# A Minibinder on the Helical Surface of a Family 9 Glycosyltransferase

A tryptophan set among the leucines of a helix was the most distinctive residue of the site, which was bordered by arginines and lysines. It belonged to the target, a glycosyltransferase family 9 protein from Enterobacteriaceae, of which the sequence below may be a single domain.

Target: MKVLIIRRDNIGDLILTTPLIATIARETGTQVDLLVNTYNKPVLDNNPHVGKVFLYSKLHHRSKGTSALSVLWQRLKTIIDLRRARYDVAIVAKERWDKRPLQWAKLAGAKKIIAIGNDCPPEVTDALPESTQNEHLVKLLARLAEPLGITAEPGPLELYVRPEERAAIKQKIHLPDDGLPVYGLQISSRRPEQRW

The binder was a three-helix minibinder of 83 residues: NLKEEMIKIIKEVAEMVVEEYAEESDDPEKVEKLMEKFVEIVEEEFDENPDADDEDSLMEVLEDADGKVEAFIEAFAELDDSN

The two are predicted to dock like this:
């Protein structure tokens, strides 16, 4: 089973999605692919449950028409790659579906689309009801695995920081050196990343 | 017809880009014209490959056109930057 998770929001939102990634990967025995943005992508660094990572390119870096055309072509190449992957499932990993993530799930050509919402459009093949109470987001997102036949409890947050990254964070932030592990949520955007 | 479906996908992505560009730009008409020209290039590539009649073969036509599309983008960027 080949699974795509779409989580384009902020860094914290993607961190809160890491238990869902781990649960699906362990239960299916396969890595999970993701569609994220440039800003939150570093959350996935070094994660053994993560397969391919696709990026949503944004226009706000450029104001000229050539910038828009370049973004169009980058998005088309991403969609071509997503469709060639032949995903069985695309998961809109958000507490309630939103237009853009759902649009990307549709364009990816996945056989099934899982999302949360009482008013999901017809494109959503497996709609889960909205929370009727203030659920913890990690618990709410864990329900997105249910249409896959996975009924696991939400696990811990999973961040994987290399020693050199940890040392750079400690130097920059001047954290106490008491021997306890420290995980930083802020990762430098100047790290070399895979180019398209 | 798969060619029509692929053209719909391409037009949908182009519309998405135009909508986002219009929210942050003062010249949406220029972007709309560029998107129309881009769609024409893709339609031309599909017409030049009439034997491509399934999703995989149509995607191969787009990938094979990659160099032509990249050259178009680069040539237009050079003209735009010179203004």
């Amino acid at each position: 089973m080949k699974v795509l998770i779409i989580r384009r929001d902020n860094i914290g939102d993607l961190i809160l999605t890491t238990p869902l990634i781990a649960t699906i990967a362990r239960e299916t025995g396969t890595q999970v692919d993701l569609l994220v943005n440039t800003y939150n992508k570093p959350v996935l660094d070094n994660n053994p449950h993560v397969g391919k990572v696709f990026l949503y390119s944004k226009l706000h870096h450029r104001s000229k028409g050539t910038s828009a055309l370049s973004v169009l072509w980058q998005r088309l190449k991403t969609i071509i790659d997503l469709r060639r992957a032949r995903y069985d499932v695309a998961i809109v990993a958000k507490e309630r579906w939103d237009k853009r993530p759902l649009q990307w799930a549709k364009l990816a050509g996945a056989k099934k689309i899982i999302a949360i919402g009482n008013d999901c459009p017809p494109e959503v093949t497996d709609a889960l009801p909205e929370s009727t109470q203030n659920e913890h987001l990690v618990k709410l997102l864990a329900r997105l695995a249910e249409p896959l036949g996975i009924t696991a409890e939400p696990g811990p947050l999973e961040l994987y920081v290399r020693p050199e990254e940890r040392a750079a964070i400690k130097q920059k932030i001047h954290l106490p050196d008491d021997g306890l592990p420290v995980y930083g949520l802020q990762i430098s955007s100047r790290r070399p990343e895979q180019r398209w | 017809n798969l060619k029509e479906e692929m053209i719909k996908i391409i037009k949908e992505v182009a519309e998405m880009v135009v909508e986002e560009y219009a929210e942050e730009s003062d010249d949406p008409e220029k972007v709309e014209k560029l998107m129309e020209k881009f769609v024409e290039i893709v339609e031309e590539e599909f017409d030049e490959n009439p034997d491509a009649d399934d999703e995989d073969s149509l995607m191969e036509v787009l990938e094979d056109a990659d160099g032509k599309v990249e050259a178009f983008i680069e040539a237009f960027a050079e003209l735009d930057d010179s203004n």

All structures and binding outcomes described here were computed, and none was measured. In each round a script made one or two swaps in the incumbent, the best design so far, which was replaced only when predicted binding improved. Swapped residues always belong to the binder, and the residues they touch to the target.

## The first helix and its surroundings

Round 1 tried M16→F + E63→D. M16, on the first helix, lay against target R100 and Q103, while E63, on the third, touched I80 and formed a salt bridge with R84. The variant's predicted grip on the target loosened. F16 reached I79, Q103, W104 and L107, and D63 had no lasting partner. The rigid ring may have fitted less well than methionine, although the shortened acid could also have been responsible.

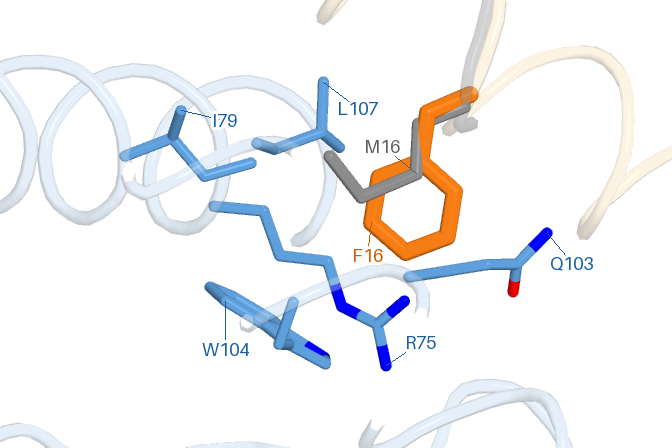
M16→F near target I79, Q103, W104 and L107 (blue), with the old side chain gray, the new one orange and the old binder laid onto the new pose. Dashes in these pictures mark polar contacts in a single prediction; some don't hold up in repeat predictions, and the text doesn't count them.

Round 2 tried E20→R + Y21→M. E20 made a hydrogen bond to target Y56 and salt bridges with R75 and R100; Y21 rested on L59, A68 and the stretch from S63 to G65. The pair was notable for greatly impairing predicted binding. R20 placed a positive charge beside R75, and M21 kept only A68. Charge repulsion and loss of the aromatic ring were both plausible causes.

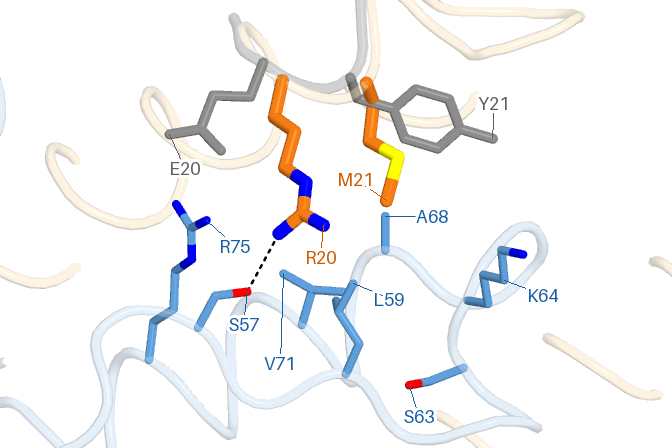
E20→R + Y21→M near target L59, S63, K64, A68 and R75.

Round 3 tried E12→Y, replacing an acid paired with target K106. The prediction was entered as essentially no change from the incumbent. Y12 lay on Q103 and L107, so new packing may have offset the lost salt bridge.

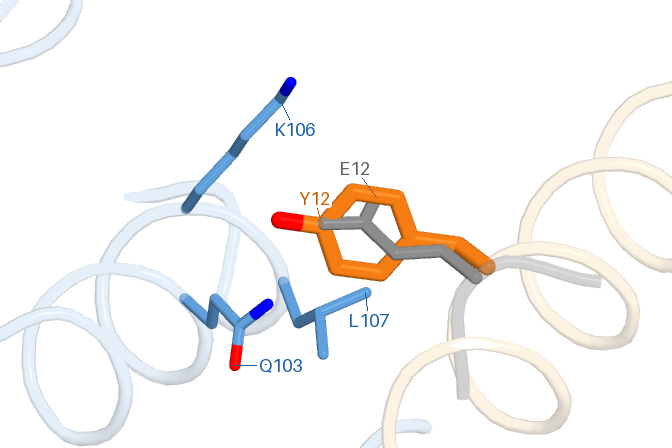
E12→Y with target Q103, K106 and L107.

Round 4 tried V13→A + M35→Q. V13 nestled among target L72, R75, L76, I79 and L107, and M35, on the second helix, covered A68, L69 and L72. Next to the incumbent, the variant was predicted to bind worse. A13 only grazed L72 and I79, and Q35 held no stable contact. Both swaps withdrew nonpolar surface from the target's leucines, which probably explained the decline.

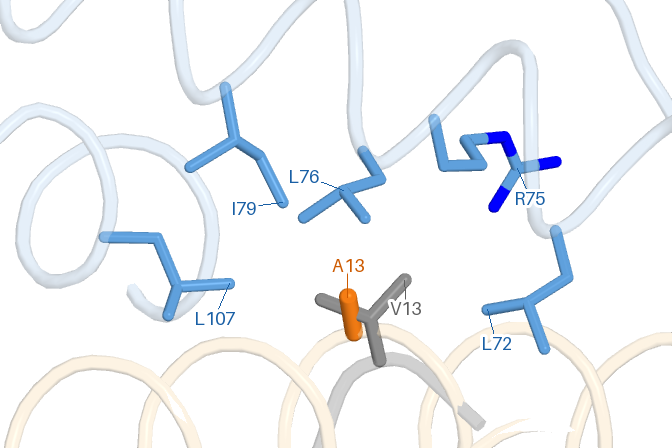
V13→A among target L72, R75, L76, I79 and L107.

Round 5 tried V17→R + D81→Y. V17 touched target A68, L72 and R75, while binder D81, near the chain's end, paired with K64. Far weaker binding was computed. The binder could not be placed reliably, so its new contacts were unknown. A long cation beside R75 would plausibly disrupt a space suited to valine, but the second swap also removed a salt bridge.

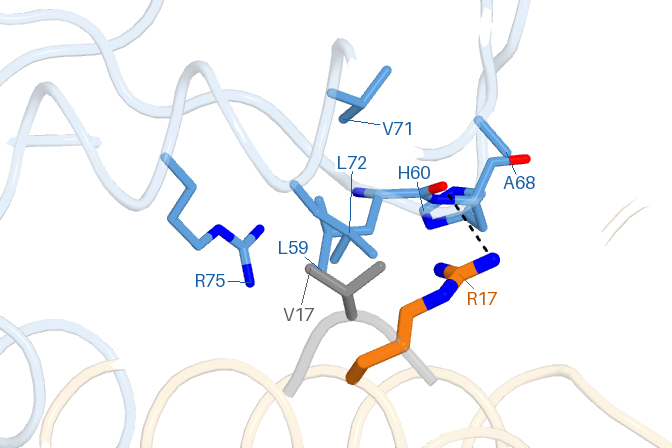
V17→R with target A68, V71, L72 and R75.

## The face of the third helix

Round 6 tried A14→V + I73→A. A14, on the first helix, touched target L72, and I73, on the third, touched L69. The modelled grip tightened, and both swaps were carried forward. V14 still met L72, whereas A73 scarcely reached L69. Elsewhere, binder E5 and D56 gained salt bridges to target R83 and R84, and binder Y21 lost backbone hydrogen bonds. Valine may have covered L72 more fully, or alanine may have let the helices settle differently; neither was tested alone.

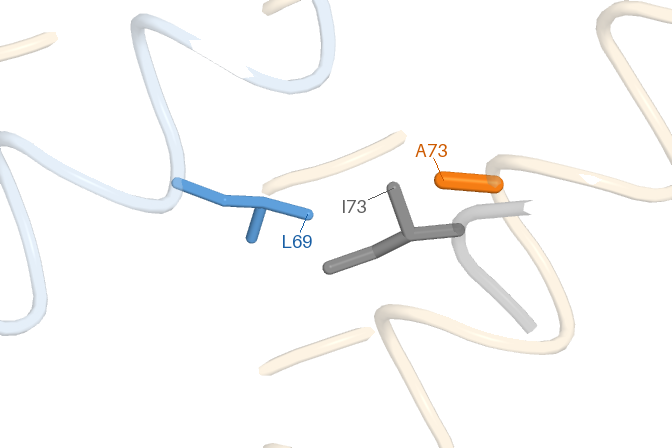
I73→A beside target L69, with the old binder laid onto the new pose.

Round 7 tried D66→I, at a residue lying against target W73. The swap deserved attention because it improved predicted binding, and it joined the incumbent. I66 lay against the same tryptophan, although binder I10 lost target L76. A branched hydrocarbon probably suited the indole better than a carboxylate, which is costly to shield from water.

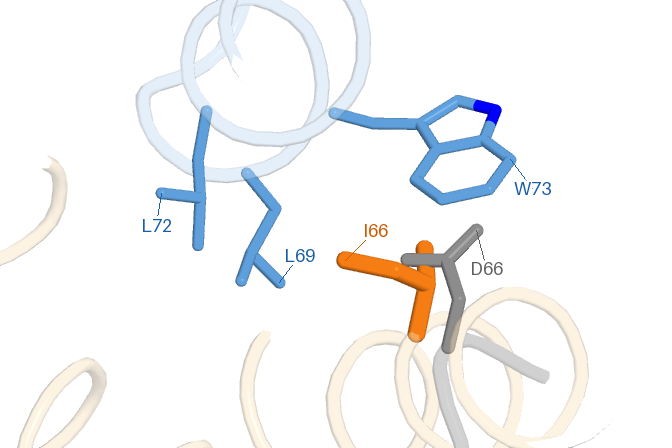
D66→I with target L69, L72 and W73.

Round 8 tried E55→R. By then E55 touched target I80 and formed a salt bridge with R84. The computed result stood about level with the incumbent. R55 paired with target D81 while staying close to the like-charged R84. With both charges available nearby, this edge could apparently accommodate either sign.

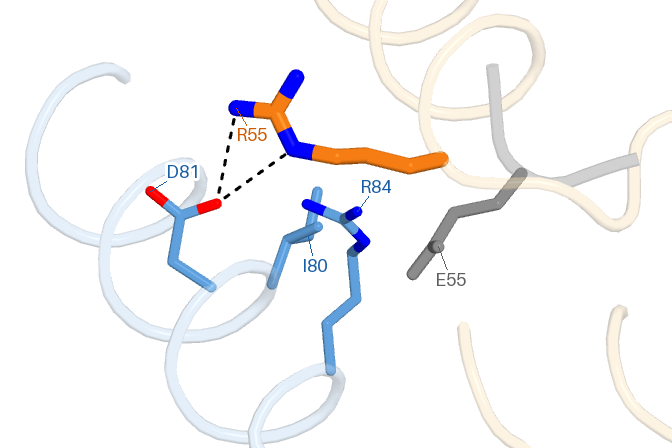
E55→R with target I80, D81 and R84.

Round 9 tried E70→Q, where the glutamate rested on target L69. Beside the incumbent, the variant was expected to bind about equally well. Q70 kept that contact, which suggested that it did not depend on charge.

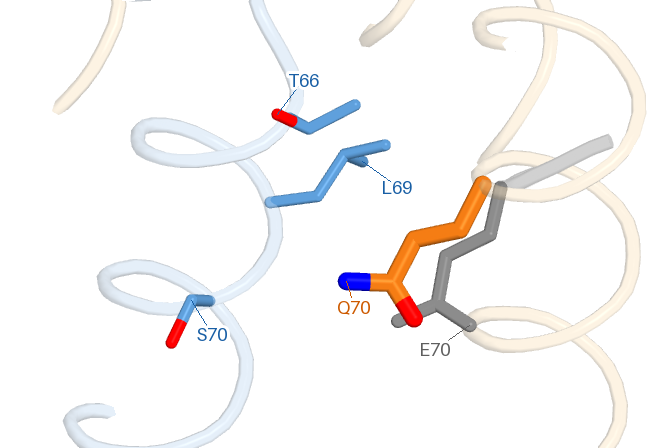
E70→Q near target T66, L69 and S70.

## The rim and the tryptophan patch

Round 10 tried E24→Y + V69→W. E24, late in the first helix, brushed target L59 and H60, while binder V69, on the third, met target L69. The calculation gave much weaker binding. Y24 lay on H61 and W69 stayed on L69, but binder E20 lost its hydrogen bond to target Y56. Added bulk at either position may have shifted the binder.

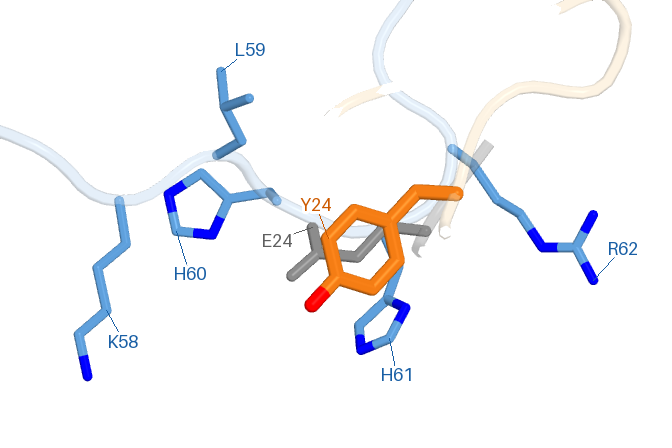
E24→Y near target L59, H60 and H61.

Round 11 tried D26→S + E63→K. D26 sat in a loop without a regular target partner, and E63 now leaned on W73. The predicted grip neither tightened nor loosened appreciably. S26 remained uninvolved and K63 stayed on W73, although binder L62 lost that contact. Lysine's methylene groups could presumably stand in for those of glutamate.

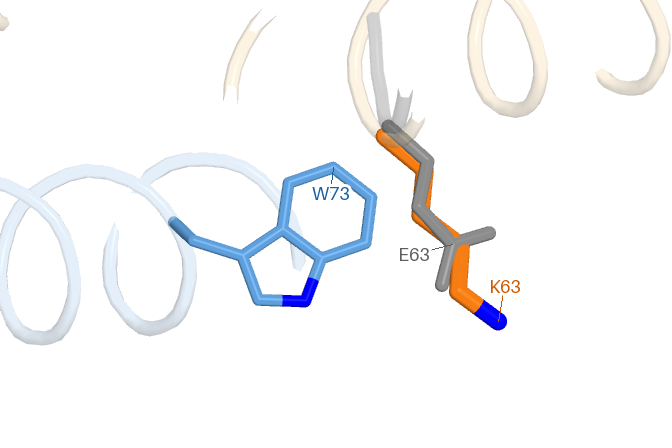
E63→K beside target W73.

Round 12 tried L62→W + I66→F, at two third-helix residues touching target W73. The combination was of interest because it severely impaired modelled binding. W62 moved to I80 while F66 stayed on W73. Despite some new contacts elsewhere, binder E19 lost target K99, and binder E20 lost its bond to Y56 and its packing against R100. The larger rings may have crowded the patch and displaced the first helix.

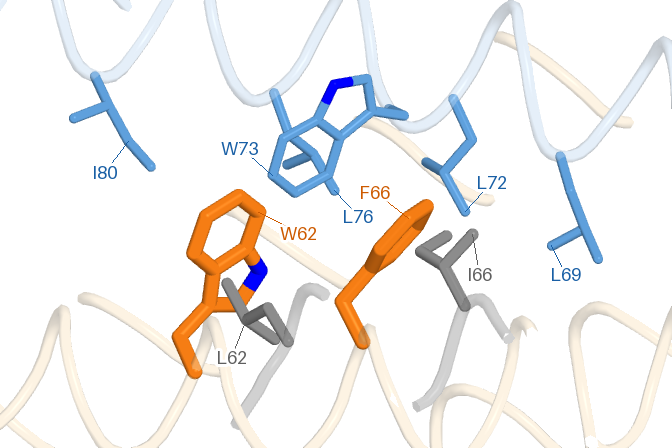
L62→W + I66→F with target L69, L72, W73, L76 and I80.

## Contacts of the first and second helices

Round 13 tried E5→F + Y21→L. E5 paired with target R83, and Y21 lay on L59 and A68. The prediction marked a large regression from the incumbent. F5 touched R83 without a salt bridge, and L21 kept both partners. As in round 2, a smaller nonaromatic residue may have been a poor substitute for tyrosine, but each round included another swap.

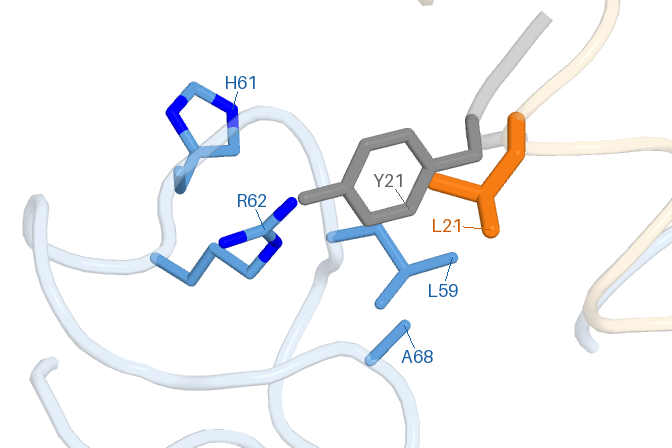
Y21→L with target L59, H61, R62 and A68.

Round 14 tried M16→V + L34→I. M16 now rested on target W104, and L34, on the second helix, on L69. Compared with the incumbent, the variant was predicted to bind far worse. V16 only skimmed R75, Q103 and L107, and I34 hardly met L69. Both replacements branch close to the backbone and probably lacked the reach of the originals.

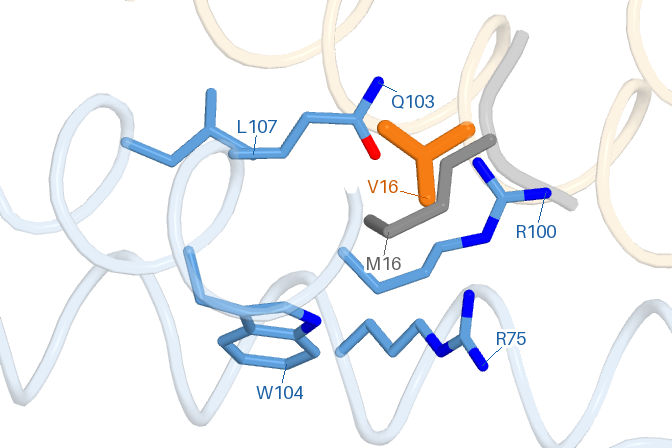
M16→V near target R75, Q103, W104 and L107.

Round 15 tried V31→F + E55→Q. V31, on the second helix, touched target A68, and E55 met I80 and R84. Computed binding was essentially unaltered. F31 added G65, while Q55 kept both neighbours without the salt bridge. Either both effects were small or they cancelled.

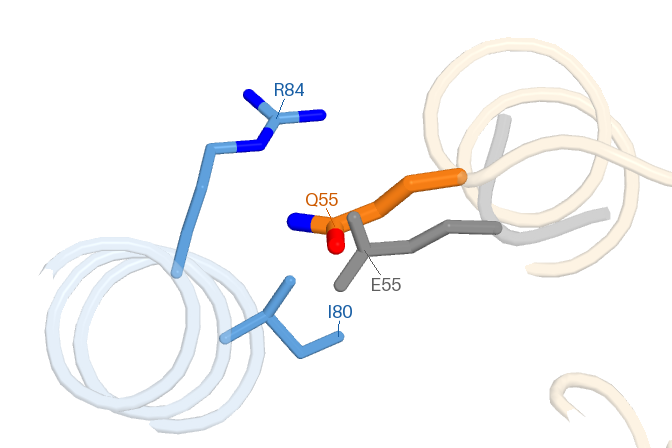
E55→Q with target I80 and R84.

Round 16 tried M35→F, where methionine spanned target A68, L69 and L72. The grip was predicted to loosen. F35 touched the same residues, so the contacts did not explain the loss. Taken with round 4, the result suggested a preference for a side chain both nonpolar and flexible.

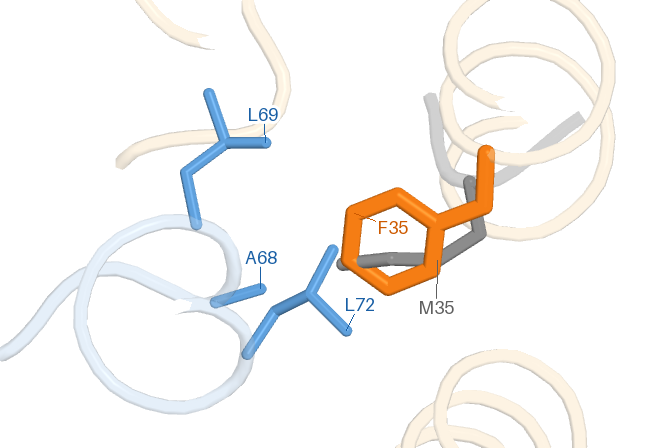
M35→F against target A68, L69 and L72.

## The charged flank and the neighbourhood of target W73

Round 17 tried E12→D + E55→D. E12 paired with target K106 and touched L107, while E55 paired with R84 and touched I80. The swaps were worth noting because they hardly moved predicted binding. D12 kept only L107, and D55 only R84. These positions again appeared tolerant, though new packing, including binder M6 on target I80, may have compensated.

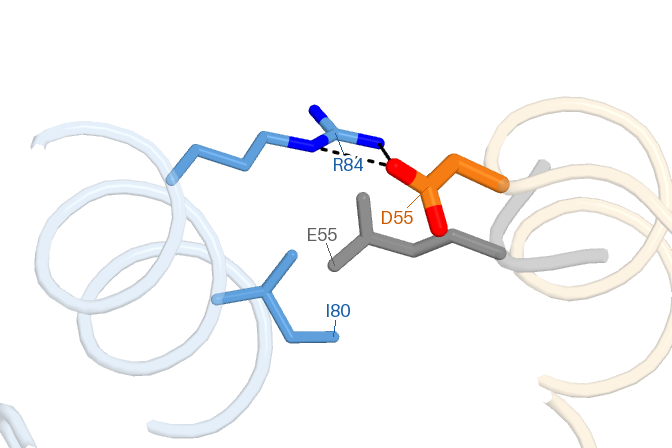
E55→D with target I80 and R84.

Round 18 tried L62→V + E74→A, both on the third helix. L62 touched target W73, and E74 had no persistent partner. The prediction was entered as an improvement on the incumbent, and both swaps were kept. V62 stayed on W73 and A74 remained uninvolved. Binder I10 and M59 gained target L76 as binder F38 lost it, and binder M16 gained R75. A smaller residue at 62 may have allowed closer seating, consistent with round 12, but alanine's preference for helices could also have contributed.

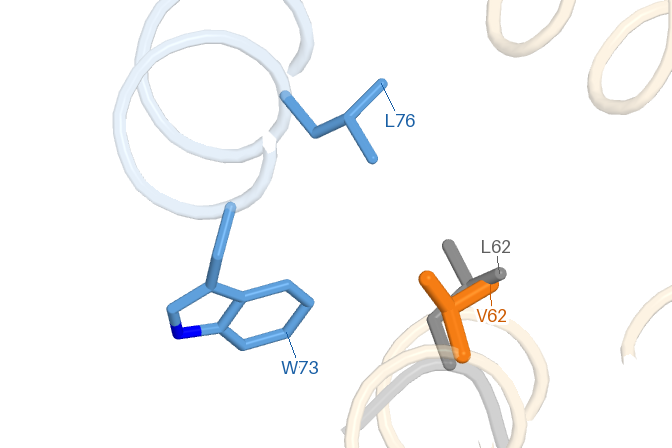
L62→V with target W73 and L76.

## The whole interface

The best design carried A14→V + L62→V + D66→I + I73→A + E74→A. It was predicted to bind far better than the starting design, and its interface was modelled with confidence.

Final design: NLKEEMIKIIKEVVEMVVEEYAEESDDPEKVEKLMEKFVEIVEEEFDENPDADDEDSLMEVVEDAIGKVEAFAAAFAELDDSN

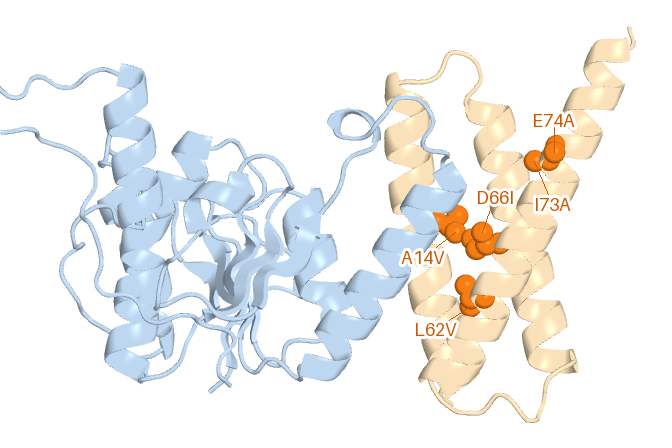
The final complex, with the target pale blue, the binder pale orange and the side chains that differ from the start as orange spheres.

The predictions favored moderately sized nonpolar side chains along target L69, L72, W73 and L76: valines at binder positions 13, 14, 17 and 62, leucine at 34, methionine at 35 and isoleucine at 66. Only the last two preferences rested on single swaps. Beside this core, they favored methionine at 16, glutamate at 20 facing target Y56, R75 and R100, and tyrosine at 21 over L59 and A68.

Binder positions 12, 55 and 70 tolerated the replacements tried. The predictions disfavored phenylalanine at 35 and, in paired swaps, aromatic bulk at 16, 62, 66 or 69, arginine at 17 or 20, shorter side chains at 13 or 16, glutamine at 35, and loss of the ring at 21.